Researcher: The target is an LGFP repeat-containing protein from Microbacterium, possibly just one domain of it, and the design is an 89-residue helical minibinder.

Target: SAGPYRANYLAAGGPSGPWGWPTGAAACRLAGGGCTMSFQAGVVAWSTATGSVLIPQILATEWTRRGATDSALGYPTAPATVSGTVTTQRFQNGTLAYDASTKTYS

Starting binder: MTKEQDEIMKEIVYDVLENYDVKTVEENLKVLEDLVKKMEEKAKEKGIEPLSKVEIYKIWKRVAQMFLSEEEYEEFRKIAEKKIKELEQ

This is the structural model for those sequences.
């Protein structure tokens, strides 16, 4: 049986894609039954409900501070988007954004 | 790791991900040795220093987690770490 990341990683371009190299061990049996794994670009979080979704490092830092998979946000559900100076990402229970111009999270 | 080494390693790992059946411990162990050969060949073609075996094994050890079950990965990891330790002696 293959792990949950293979197809998504290859489809995203593998190590040359937006995730880059894995940089740490996978952690599983998390809240919601999922896994996280660190990559050069951030943290990829996986659950059966959401699939594998990259959280860019700038957002992953704050998500982790809030409790990561135990946080009120839960797992990411869509790729992060950038509009101007603001990086935003949808999660199961809300959104997380970082504004580079003010260096603030919301 | 230099930028050129990183670029070569990304290319050969992408090729392995696309073309190898990496579903078993045995196949992932074969990949370790094949990656060393591919790195040596590509680095020679470009006239640069290849990544060391230790660095190659460490990269694939992390990548292999994406393909193997937790139980299979533990078996693979123990073997790979033993190989790394032997090289570092």

What does the site look like?

Modeller: It spans a target helix carrying Tyr5, Arg6, Tyr9 and Leu10, loops carrying Pro15, Trp21 and Pro22, and strands carrying Arg29, Met37 and Phe39. The binder meets it mainly with its first and third helices. All structures and binding outcomes here are computed, not measured.

Researcher: Binder Leu17, in the first helix, rests against target Tyr9. Does Leu17His reduce affinity?

Modeller: Yes, predicted affinity drops. The histidine lies against target Leu10 instead, and a bulky polar ring probably suits this greasy patch poorly.

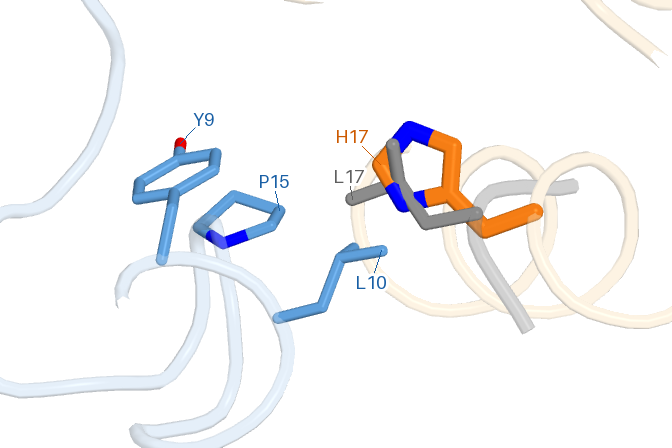
Leu17His near target Tyr9, Leu10 and Pro15, with the old side chain gray, the new one orange and target residues blue. Throughout, dashed lines are the polar contacts of just the one model drawn; only those that persist from model to model count as bonds in the text.

Researcher: Binder Lys23, in a loop, grazes target Arg6, while Met66 in the third helix nestles among target Tyr5, Tyr9, Pro22, Met37 and Phe39. Would Lys23Glu/Met66His help or hurt?

Modeller: It is predicted to hurt. Glu23 only brushes target Ser1, and His66 keeps Pro22 and Met37 but loses all three aromatic partners. Flexible, nonpolar methionine likely fills that pocket better, though the two substitutions cannot be separated.

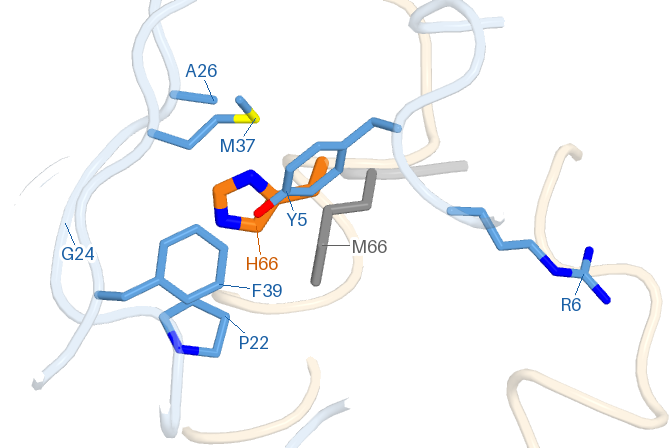
Met66His with target Tyr5, Arg6, Pro22, Met37 and Phe39.

Researcher: Back to binder Leu17 on target Tyr9, and Lys23 near target Arg6. Does Leu17Glu/Lys23Leu weaken the interaction?

Modeller: Yes, in the model it does. Glu17 trades Tyr9 for target Leu10, and Leu23 makes no lasting contact. A charge against a hydrophobic surface is a plausible cost, but either substitution could contribute.

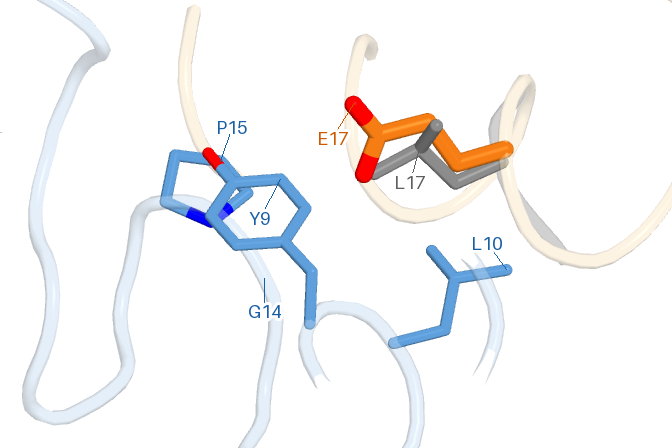
Leu17Glu with target Tyr9, Leu10 and Pro15.

Researcher: In the third helix, binder Arg62 lies on target Pro22 and Thr23 and hydrogen-bonds to the Pro22 backbone. Binder Phe67 leans on target Arg6 and shares a backbone hydrogen bond with Gly3. Is Arg62Phe/Phe67Leu a stronger binder than the best design so far?

Modeller: No, it is predicted to be weaker. Phe62 spreads along target Pro22 to Ala25 and Leu67 still touches Arg6, but both hydrogen bonds disappear and the first helix loses some packing. This mutant cannot tell us which substitution is responsible.

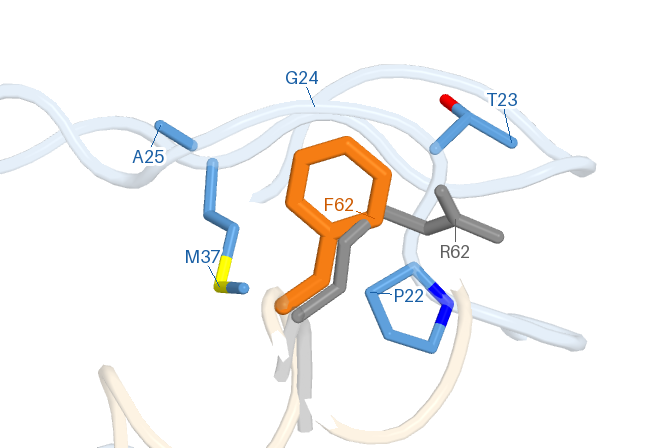
Arg62Phe with target Pro22, Thr23, Gly24 and Ala25.

Researcher: Binder Tyr14, in the first helix, covers target Leu10 and Gly13. Is Tyr14Asp beneficial, detrimental or neutral?

Modeller: Detrimental, by the prediction. Asp14 shifts to target Pro15 and hydrogen-bonds to Ser16, while binder Arg62 loses its hydrogen bond. In this background, the new polar contact apparently fails to cover the losses.

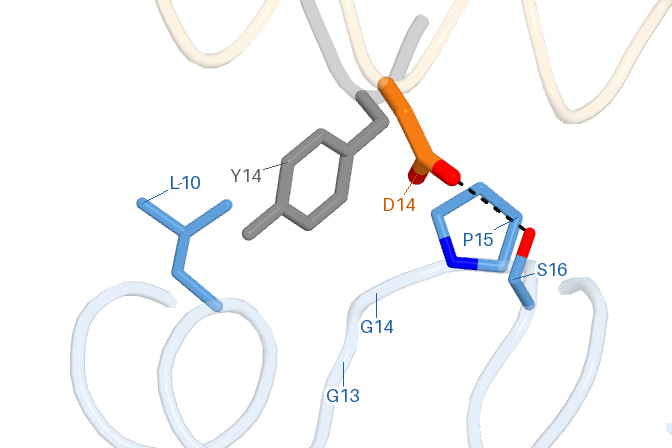
Tyr14Asp with target Leu10, Gly13, Pro15 and Ser16.

Researcher: Does Leu17Ser, replacing the binder leucine that sits on target Tyr9, reduce affinity?

Modeller: No, predicted affinity holds steady. Ser17 touches target Leu10 and its backbone hydrogen-bonds to Arg6, while binder Tyr14 gains a hydrogen bond to the Leu10 backbone. A small polar group may fit where larger ones do not. The starting sequence remains the best design so far.

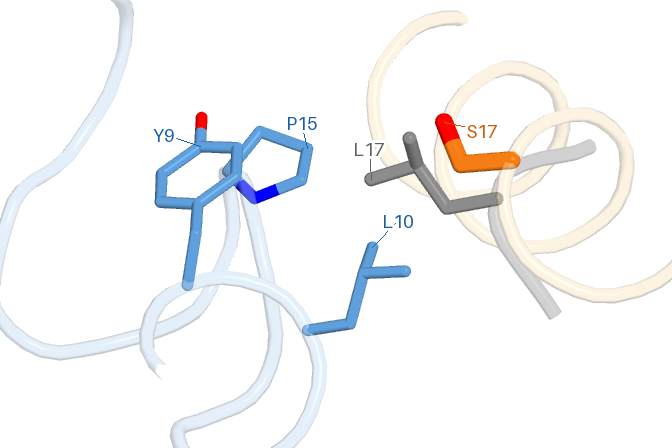
Leu17Ser with target Tyr9, Leu10 and Pro15.

Researcher: Binder Glu18, in the first helix, just reaches target Leu10, and Asn28 in the second has no regular target contact. Would Glu18Lys/Asn28Ser help or hurt?

Modeller: It is expected to help, and this becomes the best design so far. Neither new residue makes more contact than the old one. Binder Tyr14 extends onto target Gly14 and Pro15, and Arg62 loses its hydrogen bond, but the contacts do not clearly explain the gain.

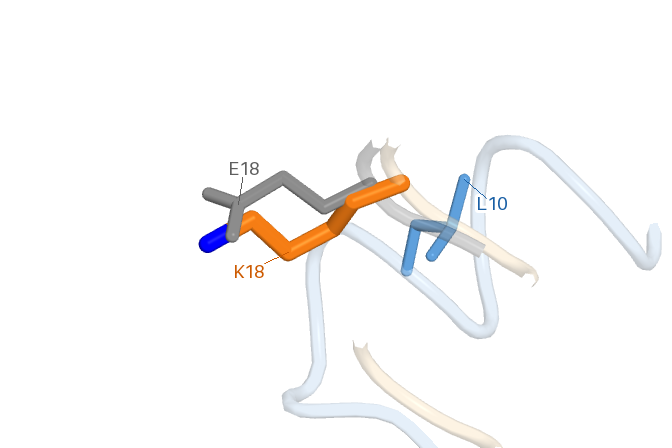
Glu18Lys beside target Leu10.

Researcher: Building on that, binder Lys10 in the first helix lies across target Pro15 and Trp21. Does Lys10Arg weaken the interaction?

Modeller: No, the modelled interaction is essentially unaffected. Arg10 keeps both contacts and adds hydrogen bonds to target Gln40 and the Pro15 backbone. These may merely replace bonds to water, and Lys10 stays.

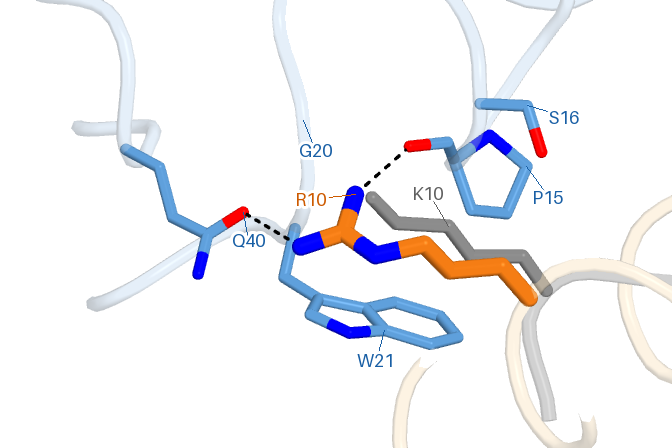
Lys10Arg with target Pro15, Trp21 and Gln40.

Researcher: Next door, binder Met9 also presses on target Trp21. Is the Met9Leu mutant a stronger binder?

Modeller: No, it is predicted to be equivalent. Leucine meets the same tryptophan, presumably supplying a similar nonpolar surface. Met9 is retained.

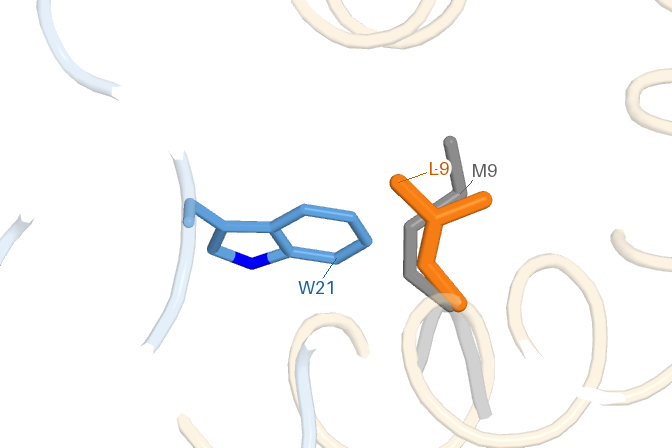
Met9Leu beside target Trp21.

Researcher: Binder Phe76, in the fourth helix, has no persistent contact with the target. Which label fits Phe76Tyr: beneficial, detrimental or neutral?

Modeller: Beneficial, as computed, so it joins Glu18Lys/Asn28Ser in the best design so far. Tyr76 also stays clear of the target. Binder Lys18 settles onto target Leu10 and binder Tyr14 leaves target Gly14, but any effect is probably indirect.

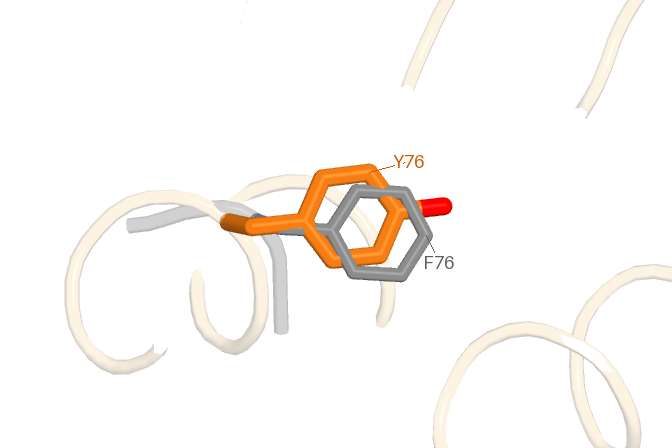
Phe76Tyr, with no target residue close enough to be drawn.

Researcher: Binder Lys10 touches target Pro15 and Trp21, and binder Tyr14 touches target Leu10 and Gly13. Does Lys10Ile/Tyr14Phe reduce affinity?

Modeller: No, affinity looks steady in the prediction. Ile10 adds target Ser16, and Phe14 also lies on target Gly14 and Pro15. Binder Val13 loses Pro15 and Lys18 loses Leu10, so gains and losses may cancel. The pair is not kept.

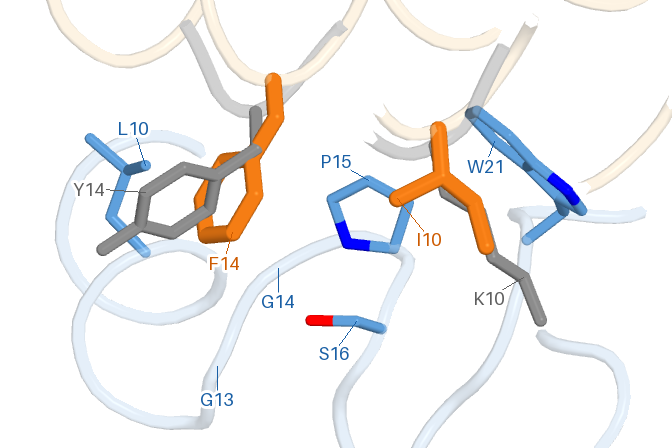
Lys10Ile/Tyr14Phe with target Leu10, Gly13, Pro15, Ser16 and Trp21.

Researcher: Binder Val13, in the first helix, sits against target Pro15 and Trp21. Would Val13Gln help or hurt?

Modeller: It is predicted to hurt badly. Gln13 keeps Pro15 but loses Trp21. Binder Asp6 switches its hydrogen bond from Trp21 to target Gln40, and binder Tyr14 comes off target Leu10. A longer, polar side chain probably cannot tuck in like valine and unsettles the helix's fit.

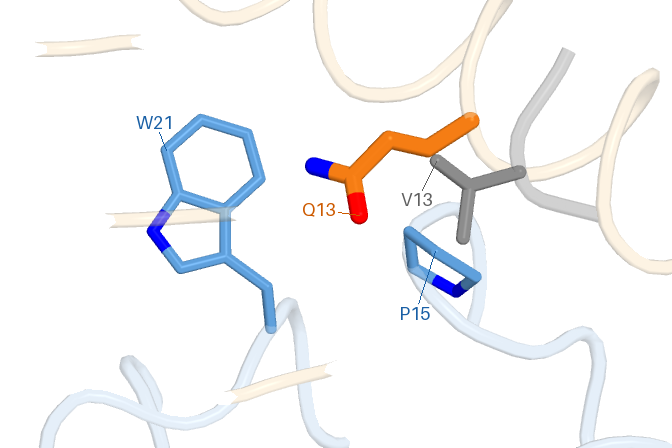
Val13Gln with target Pro15 and Trp21.

Researcher: Binder Asp6, early in that helix, hydrogen-bonds to target Trp21. Does Asp6Tyr weaken the interaction?

Modeller: Yes, the modelled interaction weakens. Tyr6 hardly reaches the tryptophan. Aspartate is a good acceptor for an indole NH, and the ring seems to offer little in exchange for the lost bond.

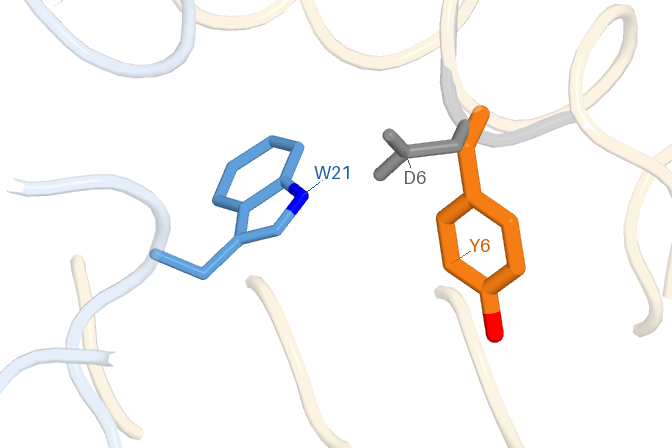
Asp6Tyr beside target Trp21.

Researcher: Binder Met9 and Lys10 both contact target Trp21, and Lys10 also meets Pro15. Is Met9Tyr/Lys10Leu a stronger binder?

Modeller: No, it is predicted to be far weaker, and its placement is too uncertain to read contacts from. Since binder position 10 accepts arginine, and isoleucine alongside Tyr14Phe, crowding by the new tyrosine is a reasonable suspicion, but neither substitution is isolated.

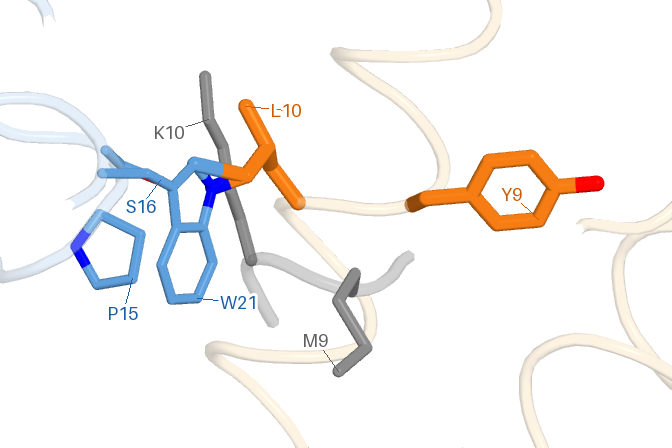
Met9Tyr/Lys10Leu with target Pro15, Ser16 and Trp21.

Researcher: Binder Tyr14 still covers target Leu10 and Gly13. On the present best design so far, is Tyr14Asp beneficial, detrimental or neutral?

Modeller: Neutral in this prediction, and it is not adopted. Asp14 only skims target Leu10, Gly13 and Pro15. The same substitution was unfavorable in the starting sequence, so the ring's value seems to depend on the background, for reasons the contacts leave unclear.

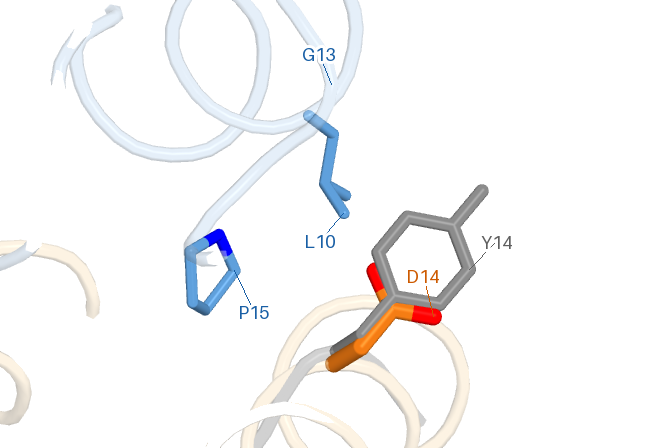
Tyr14Asp with target Leu10, Gly13 and Pro15.

Researcher: Binder Arg62 now rests on target Pro22 and Thr23 without its hydrogen bond. Does Arg62Tyr reduce affinity?

Modeller: No, predicted affinity rises, and the substitution is kept. Tyr62 lies along target Pro22, Thr23, Gly24 and Ala25, and a flat ring probably covers this stretch of small residues well. Phe62 reached the same stretch, so its poorer result may reflect Phe67Leu, the missing hydroxyl or the earlier background.

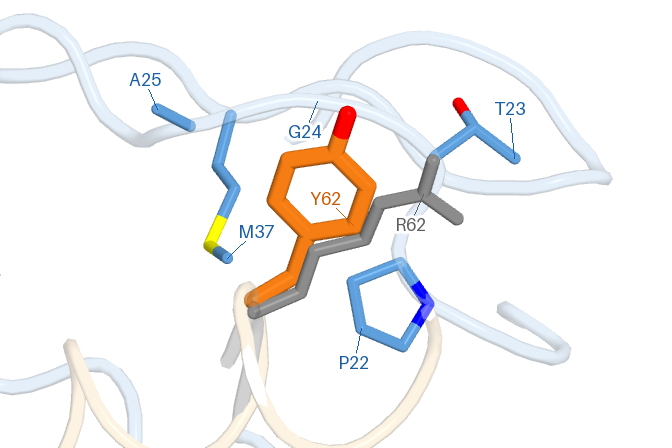
Arg62Tyr with target Pro22, Thr23, Gly24 and Ala25.

Researcher: Which design is best overall?

Modeller: The one carrying Glu18Lys/Asn28Ser/Arg62Tyr/Phe76Tyr. It is predicted to bind far better than the start, with a confidently modelled interface.

Final binder: MTKEQDEIMKEIVYDVLKNYDVKTVEESLKVLEDLVKKMEEKAKEKGIEPLSKVEIYKIWKYVAQMFLSEEEYEEYRKIAEKKIKELEQ

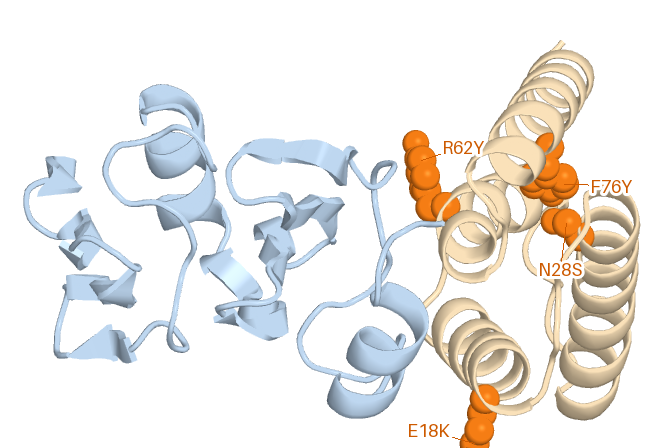
The final complex, with the target pale blue, the binder pale orange and side chains that differ from the start as orange spheres.

Researcher: So what does this target want from a binder?

Modeller: Around target Pro15 and Trp21, the predictions favor a compact nonpolar residue like valine at binder position 13, a hydrogen-bond acceptor like aspartate at 6, and methionine or leucine at 9. Positions 10 and 14 are more forgiving, and 17 takes leucine or serine.

On the third helix, they favor tyrosine at 62 along the target's Pro22 to Ala25 loop and, less certainly, methionine at 66 in the aromatic pocket and phenylalanine at 67 on Arg6. Binder Glu70 forms a salt bridge with target Arg29, though no mutant tests it. Tyr76 and the Lys18/Ser28 pair are favored without a clear structural reason.

The predictions argue against glutamine at 13, tyrosine at 6 and histidine at 17. Glutamate at 17, histidine at 66 and tyrosine at 9 also look best avoided, though each appears only with a second substitution.